Design review of a minibinder against D,D-heptose 1,7-bisphosphate phosphatase

The starting design was a 73-residue minibinder that set its first helix, its first strand and its C-terminal loop against D,D-heptose 1,7-bisphosphate phosphatase from Myxococcota. Nothing here rests on binding measurements; every structure and effect is a prediction.

Target sequence: MAGRPGIILDRDGTIIDVVRDPELGVVTTAFHPRQLRLLPGALEGMQQLVAAGFTLAIATNQPGAAKGQIPWDAIERTNGALLDLLRSEGVPIEALEVCPHHPEGGPGGDPALVGPCACRKPAPGMMTKLARTLHLEPSSTWVIGDTPSDVTAARAAGMKAALVFDPRRCELCPLRGGPEASCPSTRPDLAAPRIDRLAESIIAISARADR

Starting design: MRELRFGDFLIQLHKRRTAVIVTVKNKGRLVFRKEFPVEPDISFYDQYLLLQAGVKEFKRQTGVDFPPKNRLD

The interface centred on target L24, surrounded by binder L4, Y48, L51, Q52 and V55. Binder Y48 and Q52 hydrogen-bonded to target D21, and binder K59 formed a salt bridge with target E23. Earlier in the helix, F44 lay against target F31, I70 and P71, and Y45 against target H32 and Q35. The binder's tail paired backbone to backbone with target G25 and V27. Each variant was made from, and compared with, the best design so far, called the template.

1. L51->R scored level with the starting design, which remained the template. The leucine had touched target L24, whereas the arginine formed a salt bridge with target D21. Binder Y48 lost its hydrogen bond to that aspartate and the packing around target L24 shifted, suggesting an even trade of interactions.

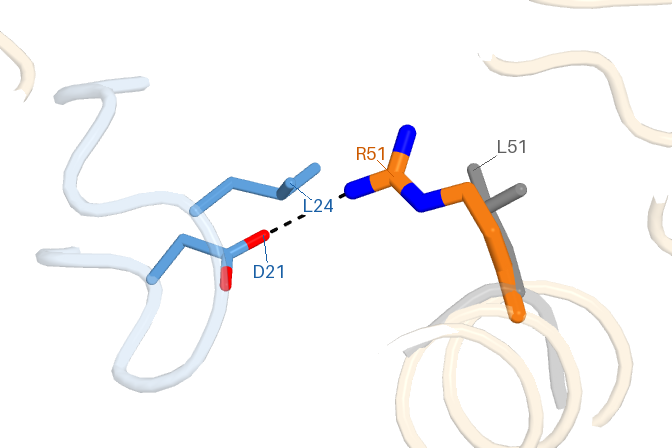
L51->R beside target D21 and L24, with the old side chain gray, the new one orange and target residues blue. Each close-up shows one of several predicted models, with close polar atoms joined by dashes; the description keeps to bonds found in a majority of the models.

2. P68->T gave a predicted gain and was carried forward. In the binder's tail, proline had only grazed target G25, and threonine settled against it. The closer fit may have helped in this version of the loop.

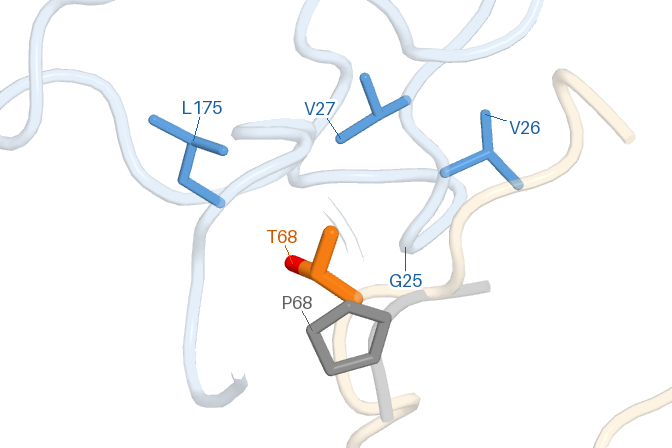
P68->T with target G25, V26, V27 and L175.

3. Y45->A scored far below the template. The tyrosine had rested on target H32 and Q35, and the alanine variant could not be placed reliably on the target. A methyl group was probably too short to reach this patch from the helix.

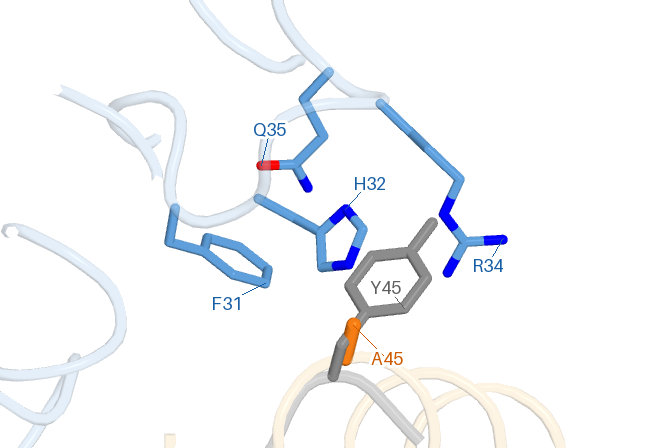
Y45->A with target F31, H32, R34 and Q35.

4. Q52->Y was predicted to destabilize the complex severely. The glutamine had hydrogen-bonded to target D21 while lying against target L24. No trustworthy arrangement emerged with tyrosine, whose rigid ring may have been too large for this part of the helix face.

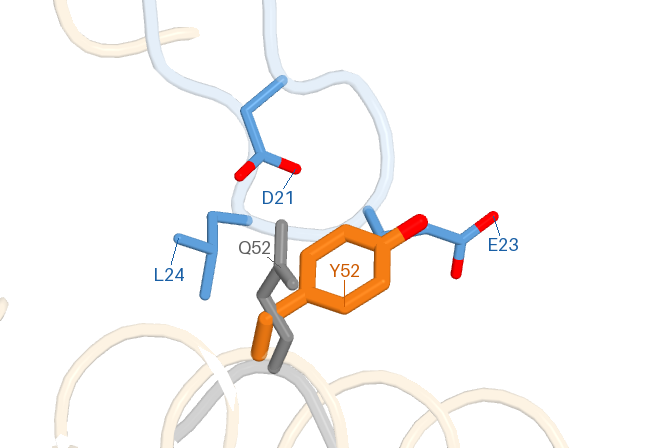
Q52->Y with target D21, E23 and L24.

5. T68->W made no appreciable predicted difference and was not kept. Where threonine had met only target G25, tryptophan spread across target R20 to P22 and G25 to V27, and binder D73 gained a salt bridge with target K67. Binder F6 lost touch with target G25, but the contacts did not explain why so much extra coverage brought no benefit.

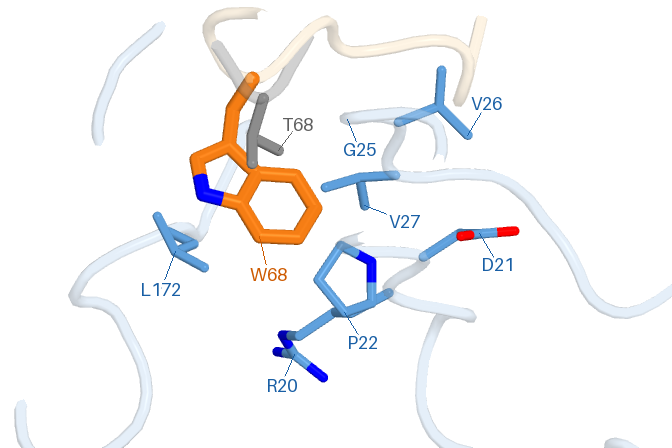
T68->W with target R20, D21, P22, G25, V26 and V27.

6. R71->I scored about the same as the template, so arginine stayed. This tail residue had leaned on target T28. Isoleucine added contact with target V26 and hydrogen bonds from its backbone to target V27 and K67. Elsewhere, binder L72 gained packing, while binder K59 lost its salt bridge with target E23.

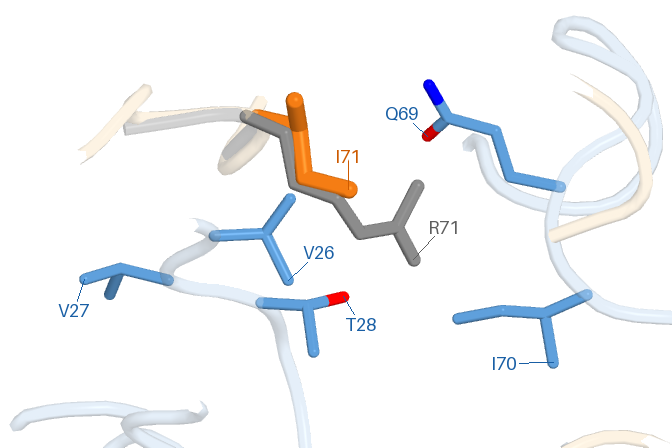
R71->I with target V26, V27, T28, Q69 and I70.

7. Y45->K brought a large predicted loss. The ring that had covered target H32 and Q35 was gone, and the binder's position became uncertain. Lysine has ample length, so its charge or flexibility may have been the difficulty, particularly with target R34 nearby.

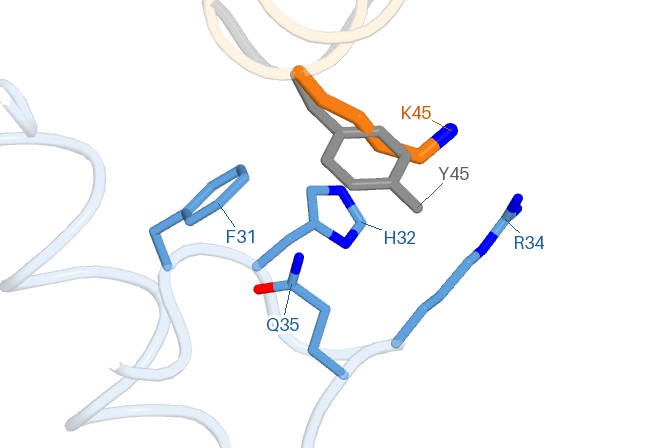
Y45->K with target F31, H32, R34 and Q35.

8. With Q52->I, the modelled interface deteriorated. Isoleucine still touched target D21 and L24 and also reached target E23, but it could not supply glutamine's hydrogen bond to the aspartate. A nonpolar side chain beside these acidic residues was probably a poor substitute for an amide.

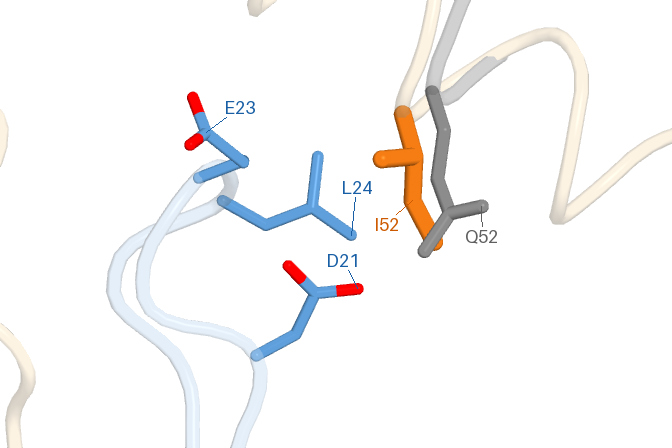
Q52->I with target D21, E23 and L24.

9. F44->L fell far below the template. The phenylalanine had occupied a hydrophobic patch formed by target F31, I70 and P71, and the variant yielded no dependable model of the complex. Since leucine is also nonpolar, the patch appeared to need the size or flat face of the ring.

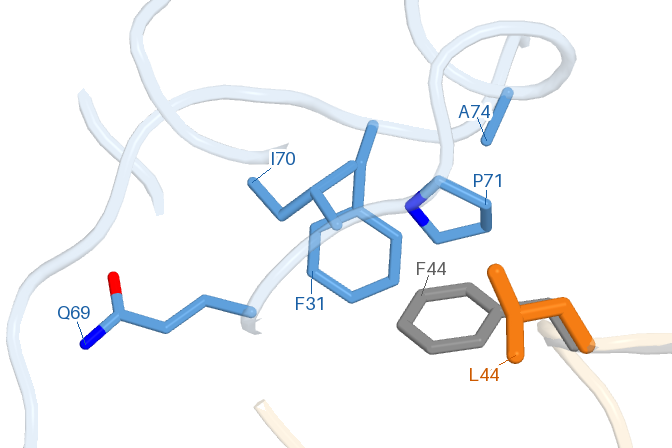
F44->L laid onto the template's pose, with target F31, Q69, I70 and P71.

10. V55->K was predicted to destabilize the complex greatly. The valine had helped enclose target L24, and with lysine the binder had no well-defined placement. A long, charged side chain presumably disrupted this compact hydrophobic cluster.

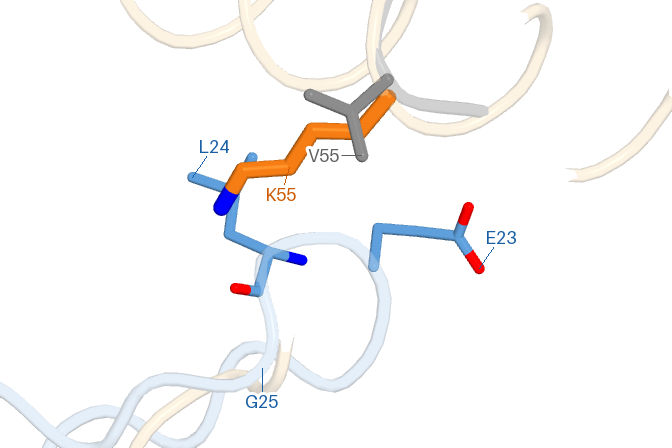
V55->K laid onto the template's pose, with target E23, L24 and G25.

11. L51->D produced a large predicted loss. It removed another nonpolar neighbour of target L24, and the resulting model was too uncertain to interpret. Arginine had been tolerated here, so charge in itself was an unlikely cause. More plausibly, the short aspartate covered the leucine poorly and was repelled by target D21.

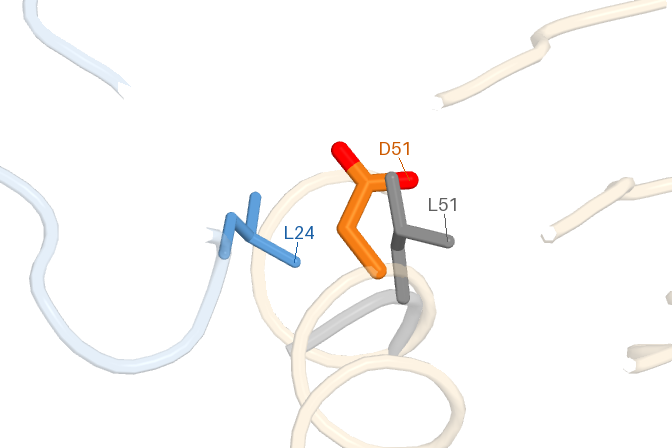
L51->D laid onto the template's pose, with target L24.

12. With R71->L, the modelled interface improved, and this variant became the template. Leucine kept arginine's contact with target T28, added target V26 and paired its backbone with target V27. Binder L72 gained target V18, V27 and R176, although the salt bridge from binder K59 was lost. Isoleucine had made similar changes without a gain, so the contacts did not account for the difference; leucine's shape may simply have fitted better.

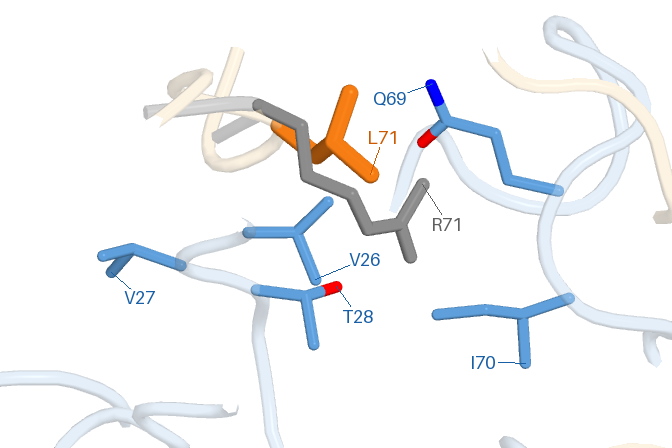
R71->L with target V26, V27, T28, Q69 and I70.

13. Y45->N and P67->G together scored on a par with the template, and neither was kept. Asparagine retained target H32 but gave up the tyrosine's contacts with target F31 and Q35. Glycine, like the proline before it, only brushed target G25, and binder N70 lost contact with target L175. A neutral amide against the histidine may have sufficed, though the effects of the paired mutations could not be separated.

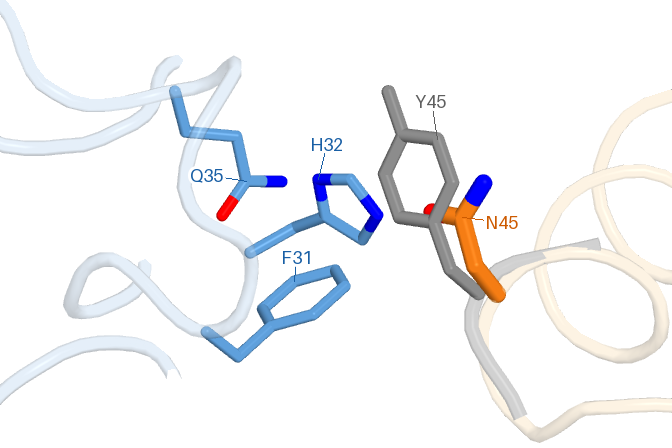
Y45->N with target F31, H32 and Q35.

14. L71->W scored below the template. Tryptophan preserved leucine's contacts with target V26 and T28 and its backbone bond to target V27, and extended to target Q69. No lost contact explained the result, though the bulky ring may have been awkward to accommodate beside the target's strand.

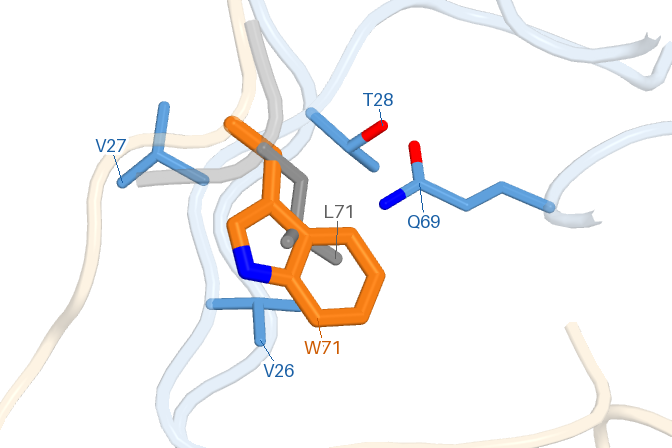
L71->W with target V26, V27, T28 and Q69.

15. F6->H and L72->M together gave a large predicted gain, and both entered the template. On the binder's first strand, histidine kept phenylalanine's contact with target G25 and added a hydrogen bond to the backbone of target L24. In the tail, methionine covered target V18, V27, T28 and T29 as leucine had, but lost target R176. Binder K59 regained its salt bridge with target E23, binder T68 met target V26, and the backbone of binder L71 bonded to target K67. The added polar interactions were a plausible cause, but neither mutation was tested alone.

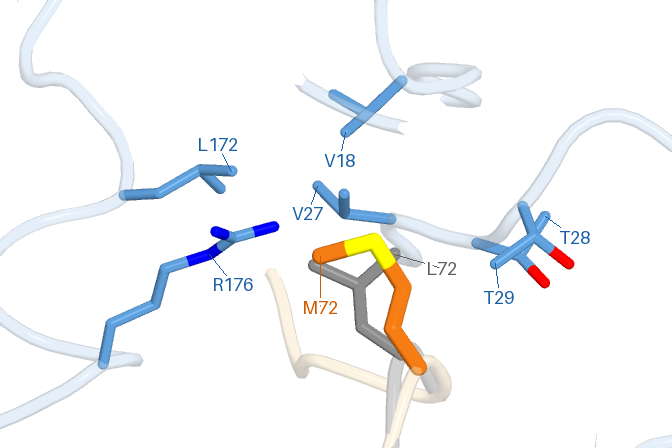
L72->M with target V18, V27, T28, T29 and R176.

16. Y45->Q was predicted to be about neutral, and tyrosine was retained. Glutamine held on to target H32 but not target F31 or Q35. Among other shifts, binder F44 lost target I70 and binder L71 gained target Q69. As with asparagine, an uncharged side chain that reached the histidine seemed enough, although both amides were tried on later templates than alanine and lysine.

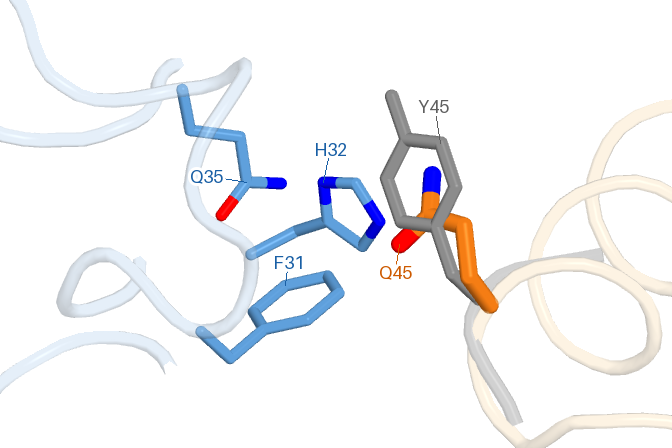
Y45->Q with target F31, H32 and Q35.

17. With K59->M, the modelled interface deteriorated sharply. Lysine had hydrogen-bonded to the backbone of target P22 and E23 and formed a salt bridge with the latter, whereas methionine merely lay against that glutamate. The side chains are similar in length, which pointed to the amino group as the important feature. Its backbone bonds may have mattered especially, since earlier variants had tolerated losing the salt bridge.

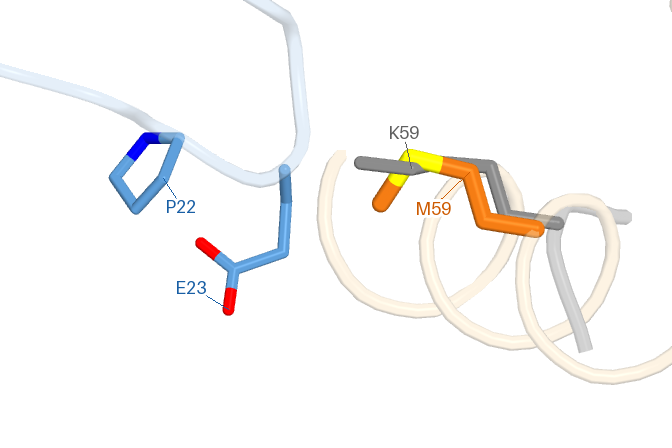
K59->M with target P22 and E23.

18. T68->P was predicted to stabilize the complex and was kept. Threonine had been touching target V26, while the restored proline rested on target L175, a contact it had lacked in the starting design. The opposite mutation had been favored in variant 2, so the preference here apparently depended on the surrounding sequence, perhaps because the intervening mutations had reseated the tail.

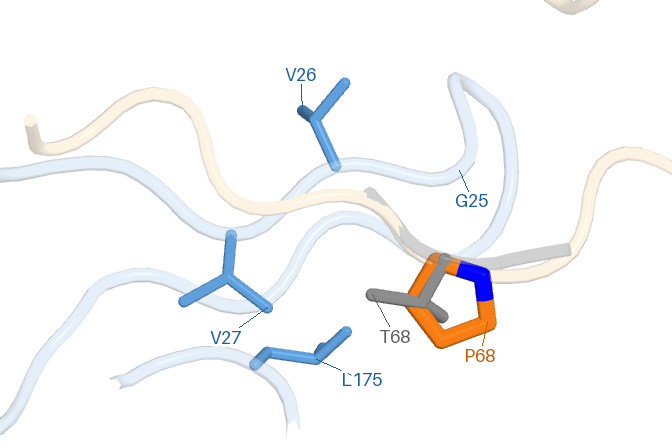
T68->P with target G25, V26, V27 and L175.

Variant 18 was the best design overall: MRELRHGDFLIQLHKRRTAVIVTVKNKGRLVFRKEFPVEPDISFYDQYLLLQAGVKEFKRQTGVDFPPKNLMD

It differed from the starting design by F6->H, R71->L and L72->M, scored far above it, and had a confidently modelled interface. The helix kept its hold on target D21 to L24, and binder H6 hydrogen-bonded to the backbone of target L24 and G25. In the tail, binder N70 bonded to the backbone of target L175, and binder D73 formed a salt bridge with target R120.

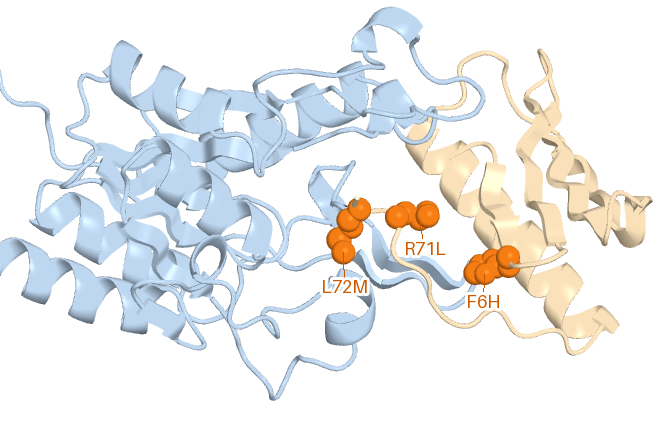
The final complex, with the target pale blue, the binder pale orange and side chains that differ from the start as orange spheres.

The predictions favored a helix that enclosed target L24 while satisfying the polar groups around it. On the binder, that meant a compact nonpolar residue at 55, leucine at 51 (with arginine tolerated), glutamine at 52 for target D21, and lysine at 59 for target P22 and E23. Near target F31 and H32, they favored phenylalanine at binder 44 and tyrosine or a neutral amide at 45. Along the target's strand, they favored backbone pairing and leucine at binder 71, with histidine at 6 and methionine at 72 taken as a pair, while the choice at 68 depended on context. The binder substitutions they disfavored were leucine at 44, alanine or lysine at 45, aspartate at 51, tyrosine or isoleucine at 52, lysine at 55, methionine at 59 and tryptophan at 71.